The starting design is a 74-residue, three-helix minibinder that rests its first and third helices against a bacterial polymerase beta nucleotidyltransferase domain-containing protein. All structures and binding changes described here are computed predictions, not measurements.

Target: MMPDKELIEKILSVMDNYPEIHIVILFGSAARNRLRPDSDIDIAVAGSRMFSSDQKYDMLLSLSEVLARDVDIVDLQAVAGPILQQALCEGLIIKKTSPPILAELIKKMWYNQADMMPYTRRILKARCKRFIHG

Starting design: PSEEEMEESRKRLLKDLDETVDAVMKIKAEKEEKGGISLEEAKRRVKEVIKNFSERNRELDTEFSDFMLEKLFN

Modelled complex:
């Protein structure tokens, strides 16, 4: 179930060059040790603020070179909805030097779900009605 | 329920989620303090926080949130 230890170590060695990155999450097939030879490696990162396109590009090149594979980088501060949920829920956290940043990302995920899920409102309405009369 | 009652229920849920995350973070900080609580006591308290959150929100599927709260603590 654990990804290849060498893969994790290579990723973290690159991330040491980016001290502003406090959260690194490996997700997708690599997180399940099911990486195919032609699969991209999915890596989510977070600092206290959104990264610039130049910062993402620099990280992408460095990771691709060290890993000798195509890499897909997701900035967790820049995304919402399904991608944020997939990384947080299905991913393996390989760096967490600022737990408060992770806490805020988790809250963001819940806020996004609440705003985009009118189904939640309908469930609460139905259950409130049953409770009153039942 | 009215539109107002539904919005109040949403507000309570979001506030409950915020407070639950904050409680986990507080327990984590108390475990890491010099002279703070033991890891065993911190784990017990986090399990209680997660259990209470799930009980308050039985009408929702909280398994996802429980798992994320454990990841946050660990």
């Amino acid at each position: 179930m654990m990804p290849d230890k060498e893969l994790i170590e290579k990723i973290l060695s690159v991330m040491d060059n980016y001290p502003e990155i406090h959260i690194v999450i490996l997700f997708g097939s690599a997180a399940r040790n099911r990486l195919r030879p032609d699969s991209d490696i999915d890596i989510a990162v977070a600092g206290s603020r959104m990264f610039s396109s130049d910062q993402k590009y620099d990280m992408l090149l460095s990771l691709s070179e060290v890993l000798a594979r195509d890499v897909d980088i997701v900035d967790l501060q820049a995304v919402a909805g399904p991608i944020l949920q997939q990384a947080l829920c299905e991913g393996l956290i390989i760096k967490k030097t600022s737990p408060p940043i992770l806490a805020e990302l988790i809250k963001k995920m819940w806020y996004n779900q609440a705003d985009m899920m009118p189904y939640t409102r309908r469930i609460l309405k139905a259950r409130c009605k049953r409770f009153i009369h039942g | 329920p009215s539109e107002e009652e539904m919005e109040e229920s949403r507000k309570r849920l979001l506030k409950d989620l915020d407070e639950t995350v904050d409680a986990v973070m507080k327990i984590k900080a108390e475990k890491e303090e010099k002279g703070g609580i033991s890891l065993e006591e911190a784990k017990r308290r986090v399990k209680e926080v997660i259990k209470n959150f799930s009980e308050r929100n039985r009408e929702l599927d909280t398994e996802f949130s429980d798992f994320m709260l454990e990841k946050l603590f660990n």

On helix 1, binder Leu17, Val21 and Met25 cover a target surface running from Trp110 to Pro99, while Arg10 and Asp22 form salt bridges with target Asp115 and Lys107. On helix 3, binder Met68 and Leu72 meet a hydrophobic patch around target Ile106, and the nearby backbone hydrogen-bonds to target Lys96. Throughout, residues numbered up to 74 are the binder's, and higher numbers are the target's.

## Variant 1

Phenylalanine is introduced in place of both Leu14, which contacts target Tyr111 and Ala114, and Leu69, which contacts Trp110. Set against the starting design, the first reference, the variant is predicted to bind about equally well and is not kept. Phe14 retains both partners, while Phe69 has no stable contact. Gains and losses elsewhere, including loss of the Asp22 salt bridge, may cancel.

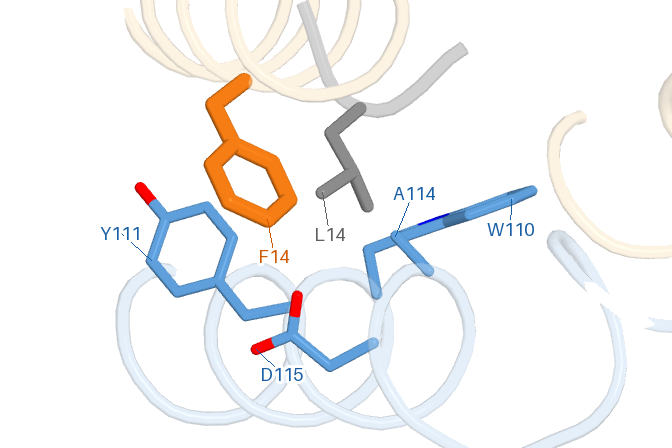
Phenylalanine (orange) in place of Leu14 (gray), with target Trp110, Tyr111, Ala114 and Asp115 (blue). The close-ups each come from a single predicted structure, whose polar contacts are dashed; some don't hold up in repeat predictions, and the text doesn't count them.

## Variant 2

Tryptophan goes in place of Ser65, which hydrogen-bonds to target Trp110, and histidine in place of Phe67, which grazes Cys89. Predicted binding after these mutations is essentially the same, and the reference stands. Trp65 lies against Ile106, Met109 and Trp110, and His67 has no lasting partner. The added packing perhaps only offsets the lost hydrogen bond.

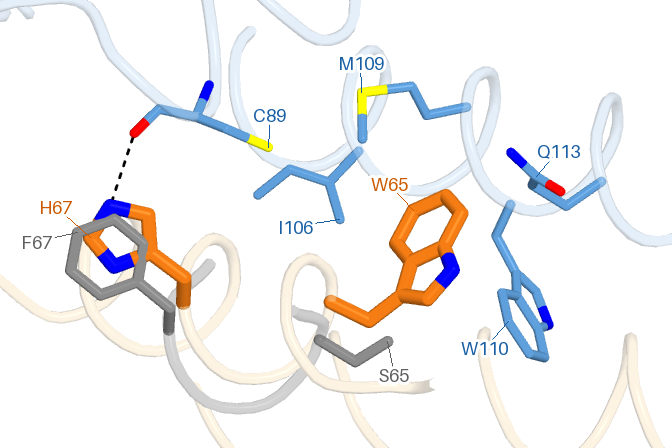
Tryptophan and histidine in place of Ser65 and Phe67, near target Cys89, Ile106, Met109 and Trp110.

## Variant 3

This variant has lysine in place of Leu14, beside target Tyr111 and Ala114, and tryptophan in place of Leu60, a loop residue without stable contacts. The modeled complex suggests that the pair greatly tightens binding, and it becomes the reference. Lys14 still touches Tyr111 and forms a salt bridge with Asp115, while Trp60 spreads over Trp110, Gln113, Ala114 and Met117. Charge pairing and burial of the broad indole ring could both contribute.

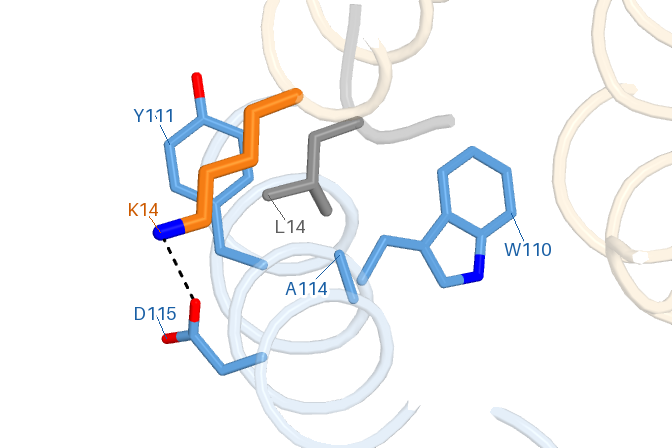
Lysine in place of Leu14, near target Tyr111, Ala114 and Asp115.

## Variant 4

Helix 3 receives proline in place of both Ser65, against target Trp110, and Lys71, which touches Ile93 and hydrogen-bonds to Leu88, Gly91 and Lys96. As modeled, the mutations appear to impair binding severely relative to the reference. The binder shifts, Pro65 only brushes Gln113, and Pro71 meets Leu88 and Cys89 without hydrogen bonds. Proline lacks an amide hydrogen and probably distorts the helix.

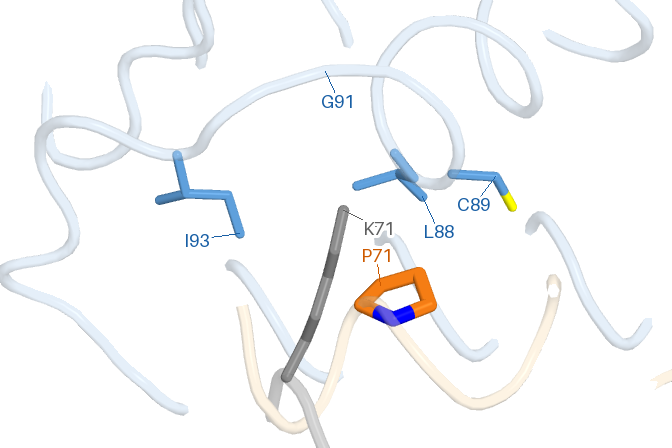
Proline in place of Lys71, near target Leu88, Cys89, Gly91 and Ile93.

## Variant 5

Asparagine goes in place of loop residue Glu59, salt-bridged to target Arg121, and glutamate in place of Leu72, which nestles against Leu102, Ala103 and Ile106. Compared with the reference, computed binding is far inferior. No reliable pose emerges, so new contacts cannot be assigned. A charge facing a hydrophobic patch is plausibly costly, as is losing the salt bridge.

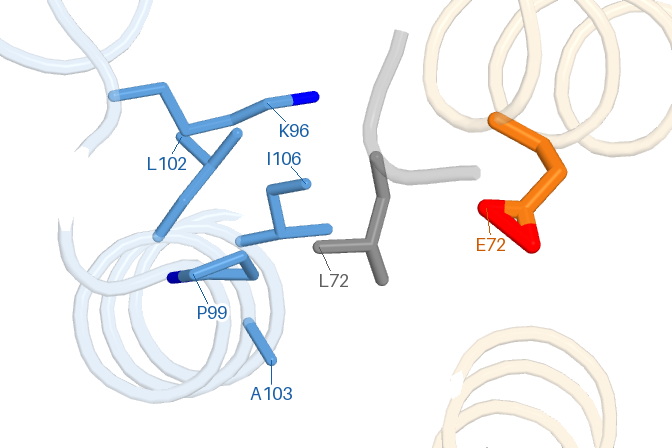
Glutamate in place of Leu72, superimposed on the earlier pose, near target Leu102, Ala103 and Ile106.

## Variant 6

The mutations are lysine in place of Ala29 on helix 1 and arginine in place of Lys47 on helix 2, where neither original residue engages the target. Expected binding is about the same afterward, and the reference is retained. The new side chains also find no steady partner, which likely explains the result.

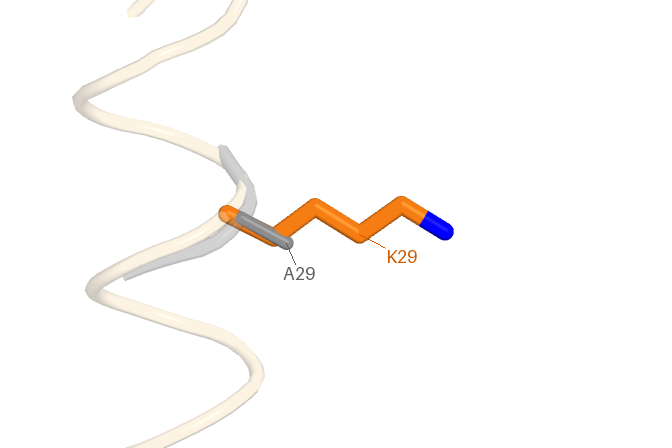
Lysine in place of Ala29, with no target residue close enough to show.

## Variant 7

Isoleucine is introduced in place of Leu17, which touches target Trp110, and tyrosine in place of Phe64 on helix 3, which has no stable contact in the reference. The model suggests that this tightens binding, and both mutations are carried forward. Ile17 reaches Lys107, Trp110 and Tyr111, while Tyr64 contacts Cys89, Met109 and Trp110 and hydrogen-bonds to Gln113. Fuller enclosure of Trp110 and the added hydroxyl may both help, although neither mutation is tested alone.

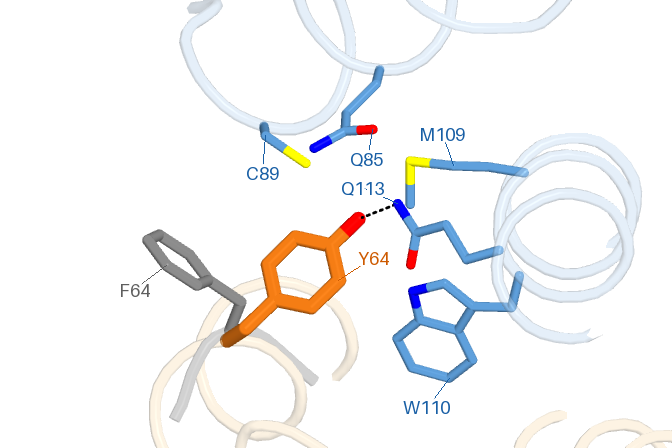
Tyrosine in place of Phe64, near target Cys89, Met109, Trp110 and Gln113.

## Variant 8

Tryptophan goes in place of both Ser65, beside target Trp110, and Met68, which contacts Leu88, Cys89, Ile106, Met109 and Trp110. In the model, the pair appears to impair binding greatly, so the reference stays. Trp65 hydrogen-bonds to Gln113, and Trp68 trades Cys89 and Met109 for Ile93 as the binder moves. Since Trp65 is tolerated in variant 2, crowding from Trp68, or from both rings together, seems likely.

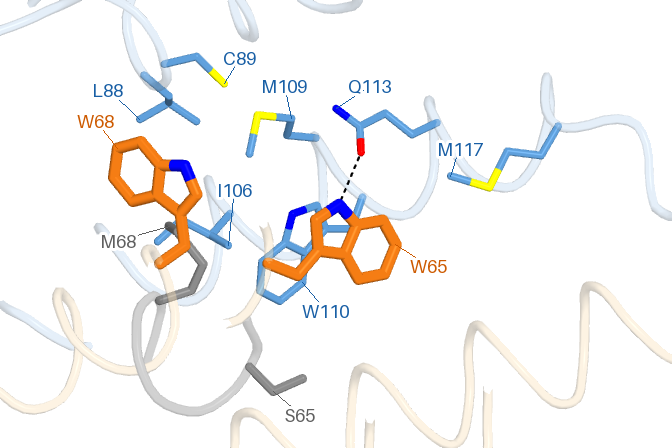
Tryptophan in place of Met68 and Ser65, near target Leu88, Ile106, Trp110 and Gln113.

## Variant 9

This variant has tryptophan in place of Arg10, now against target Ala114 and Asp115, and isoleucine in place of Leu72, against Leu102, Ala103 and Ile106. Set beside the reference, its predicted binding is markedly inferior. Trp10 contacts Pro118 instead, and Ile72 no longer reaches Leu102. Removing a positive charge near Asp115 and altering the branching at position 72 may each spoil the fit.

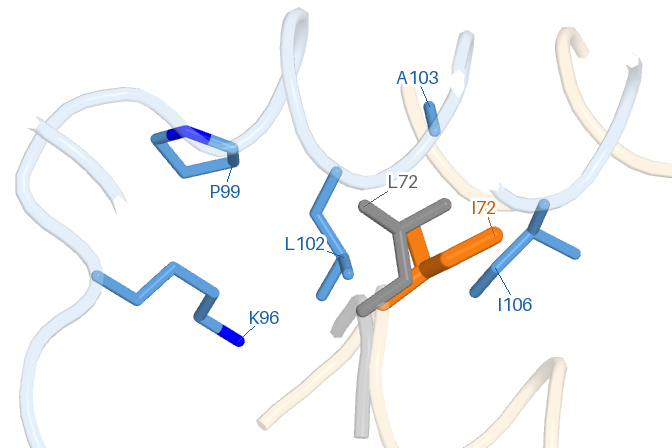
Isoleucine in place of Leu72, near target Lys96, Leu102, Ala103 and Ile106.

## Variant 10

Histidine goes in place of Met25, which covers target Pro99, Pro100 and Ala103, and arginine in place of Glu59, which pairs with Arg121. Computed binding after these mutations is much weaker than the reference's. His25 loses Ala103, and Arg59 makes only a backbone hydrogen bond to Arg121. Charge reversal and poorer nonpolar packing are both plausible causes.

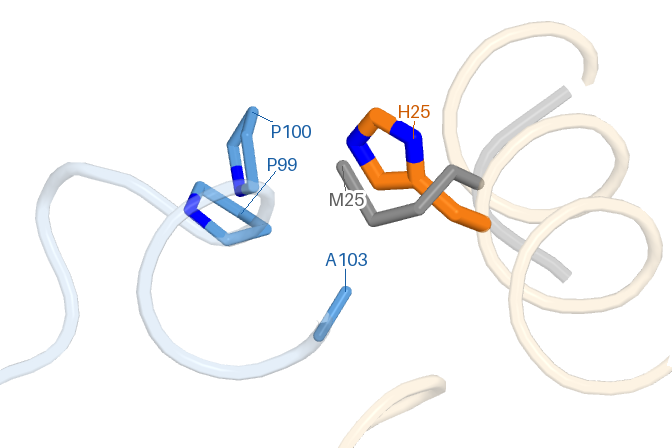
Histidine in place of Met25, near target Pro99, Pro100 and Ala103.

## Variant 11

The mutations are glutamate in place of Asp22, salt-bridged to target Lys107, and alanine in place of Leu69, against Trp110. The modeled complex suggests much looser binding than in the reference. Neither new residue holds a contact, although binder Asp18 now pairs with Lys107. Variant 1 loses the same interactions without a net penalty, so the contacts alone do not explain this result.

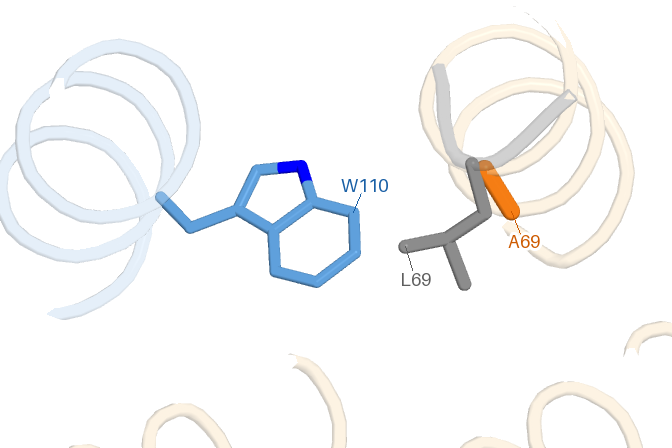
Alanine in place of Leu69, near target Trp110.

## Variant 12

Leucine goes in place of Tyr64, which engages target Cys89, Met109, Trp110 and Gln113, and tyrosine in place of Ser65, beside Trp110. When modeled, the pair appears to leave binding roughly unaffected, and it is not adopted. Leu64 touches Trp110 and Ala126, while Tyr65 lacks a steady partner. A shifted pose brings binder Ile17 to Leu124 and Glu63 to Arg127, possibly compensating for lost contacts.

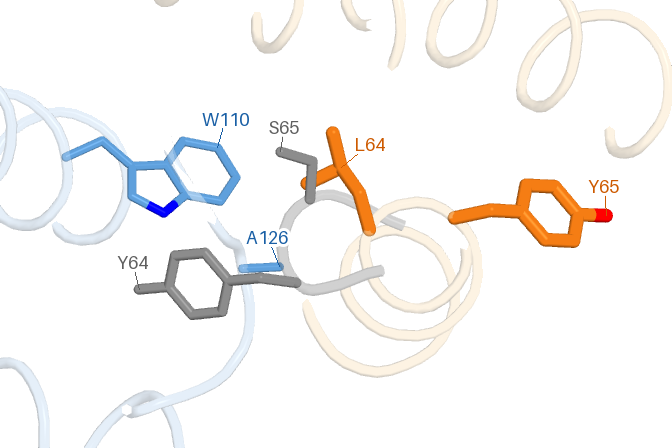
Leucine and tyrosine in place of Tyr64 and Ser65, near target Trp110 and Ala126, with the old binder superimposed on the new pose.

## Variant 13

Valine is introduced in place of Met68, which spans the patch from target Leu88 to Trp110, and phenylalanine in place of terminal Asn74, whose backbone bonds to Lys96. Against the reference, predicted binding is practically indistinguishable, and neither mutation is kept. Val68 gives up only Leu88, so a smaller hydrophobic residue seems adequate. Phe74 preserves the backbone bond, which needs no particular side chain.

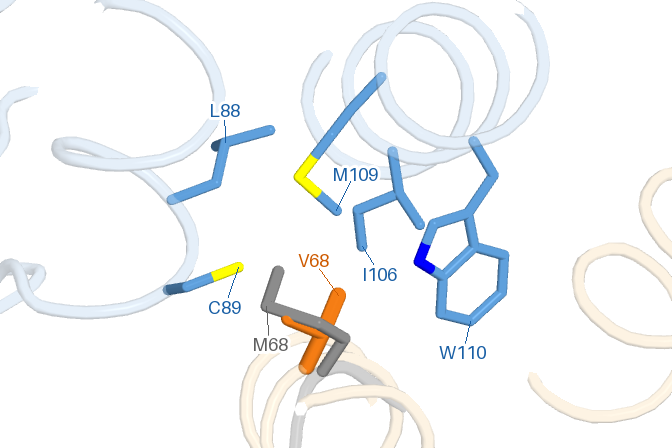
Valine in place of Met68, near target Leu88, Cys89, Ile106, Met109 and Trp110.

## Variant 14

Helix 1 receives histidine in place of Arg10, against target Ala114 and Asp115, and leucine in place of Asp18, which touches Lys107 and hydrogen-bonds to Tyr111. Binding afterward is predicted to be far weaker than the reference's. His10 merely grazes Ala114, and Leu18 keeps only Lys107. This polar stretch may need arginine's reach, aspartate's hydrogen bond, or both.

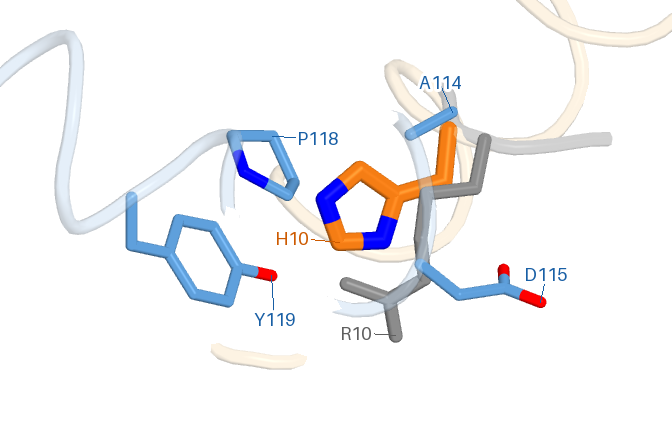
Histidine in place of Arg10, near target Ala114, Asp115, Pro118 and Tyr119.

## Variant 15

Methionine goes in place of Ser65, beside target Trp110, and phenylalanine in place of Asp66, which has no stable contact. The model indicates that the pair tightens binding, and this variant becomes the reference. Met65 lies against Trp110, Phe66 stays unengaged, and neighboring Tyr64 gains a hydrogen bond to Trp110. The mutated residues' contacts explain little, though both may favor a helix more than their predecessors do.

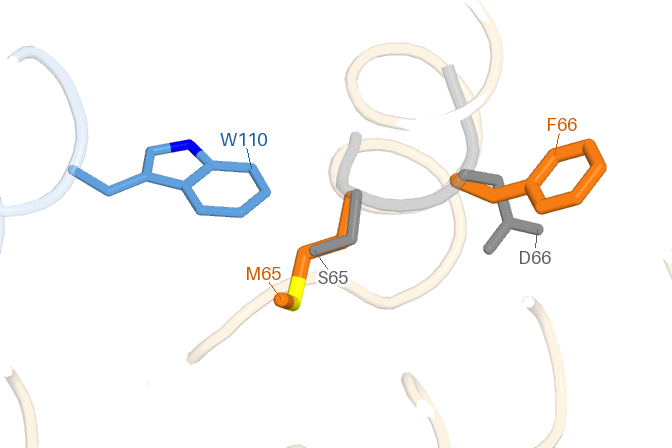
Methionine and phenylalanine in place of Ser65 and Asp66, with target Trp110.

## Variant 16

Lysine is introduced in place of both Met68, against target Leu88, Cys89, Met109 and Trp110, and Phe73, whose backbone bonds to Lys96 from the tail. As modeled, the mutations appear to impair binding severely, and the reference stands. The binder shifts, Lys68 touches only Gln85 and Cys89, and Lys73 has no lasting contact. The hydrophobic patch probably disfavors a charge, though the lost tail bond may also matter.

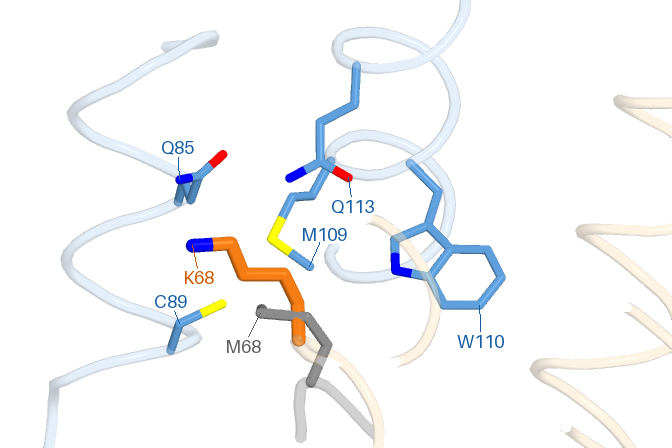
Lysine in place of Met68, near target Gln85, Cys89, Met109 and Trp110, with the old binder superimposed on the new pose.

## Final design and target preferences

The best design combines variants 3, 7 and 15 and is predicted to bind far better than the starting design, through a confidently modeled interface.

Final design: PSEEEMEESRKRLKKDIDETVDAVMKIKAEKEEKGGISLEEAKRRVKEVIKNFSERNREWDTEYMFFMLEKLFN

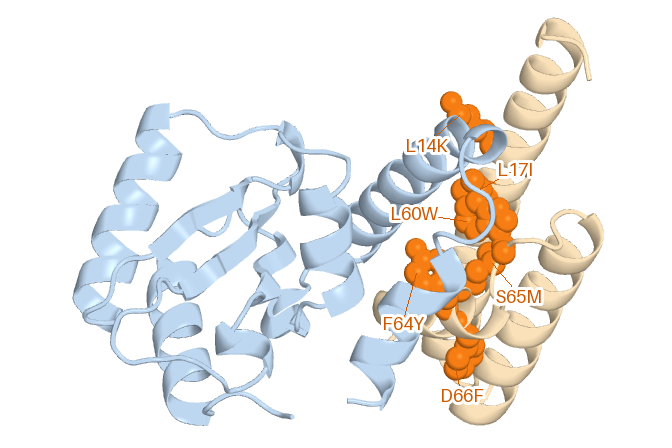
The final complex, with the target pale blue, the binder pale orange and the mutated side chains as orange spheres.

The predictions favor surrounding target Trp110 with nonpolar and aromatic side chains, here binder Ile17, Val21, Trp60, Tyr64, Met65, Met68 and Leu69. The adjoining hydrophobic surface appears to suit methionine at 25, leucine at 72 and a moderately sized nonpolar residue at 68. Around this core, they favor complementary polar groups: binder Arg10 and Lys14 near target Asp115, Asp18 at Tyr111, Asp22 at Lys107, an acidic residue at 59, and a C-terminal backbone available to Lys96.

The predictions disfavor proline in helix 3, charge at 68 or 72, paired tryptophans at 65 and 68, and replacement of Arg10 or Glu59. Because every mutation is modeled alongside another, these preferences for single positions remain inferences.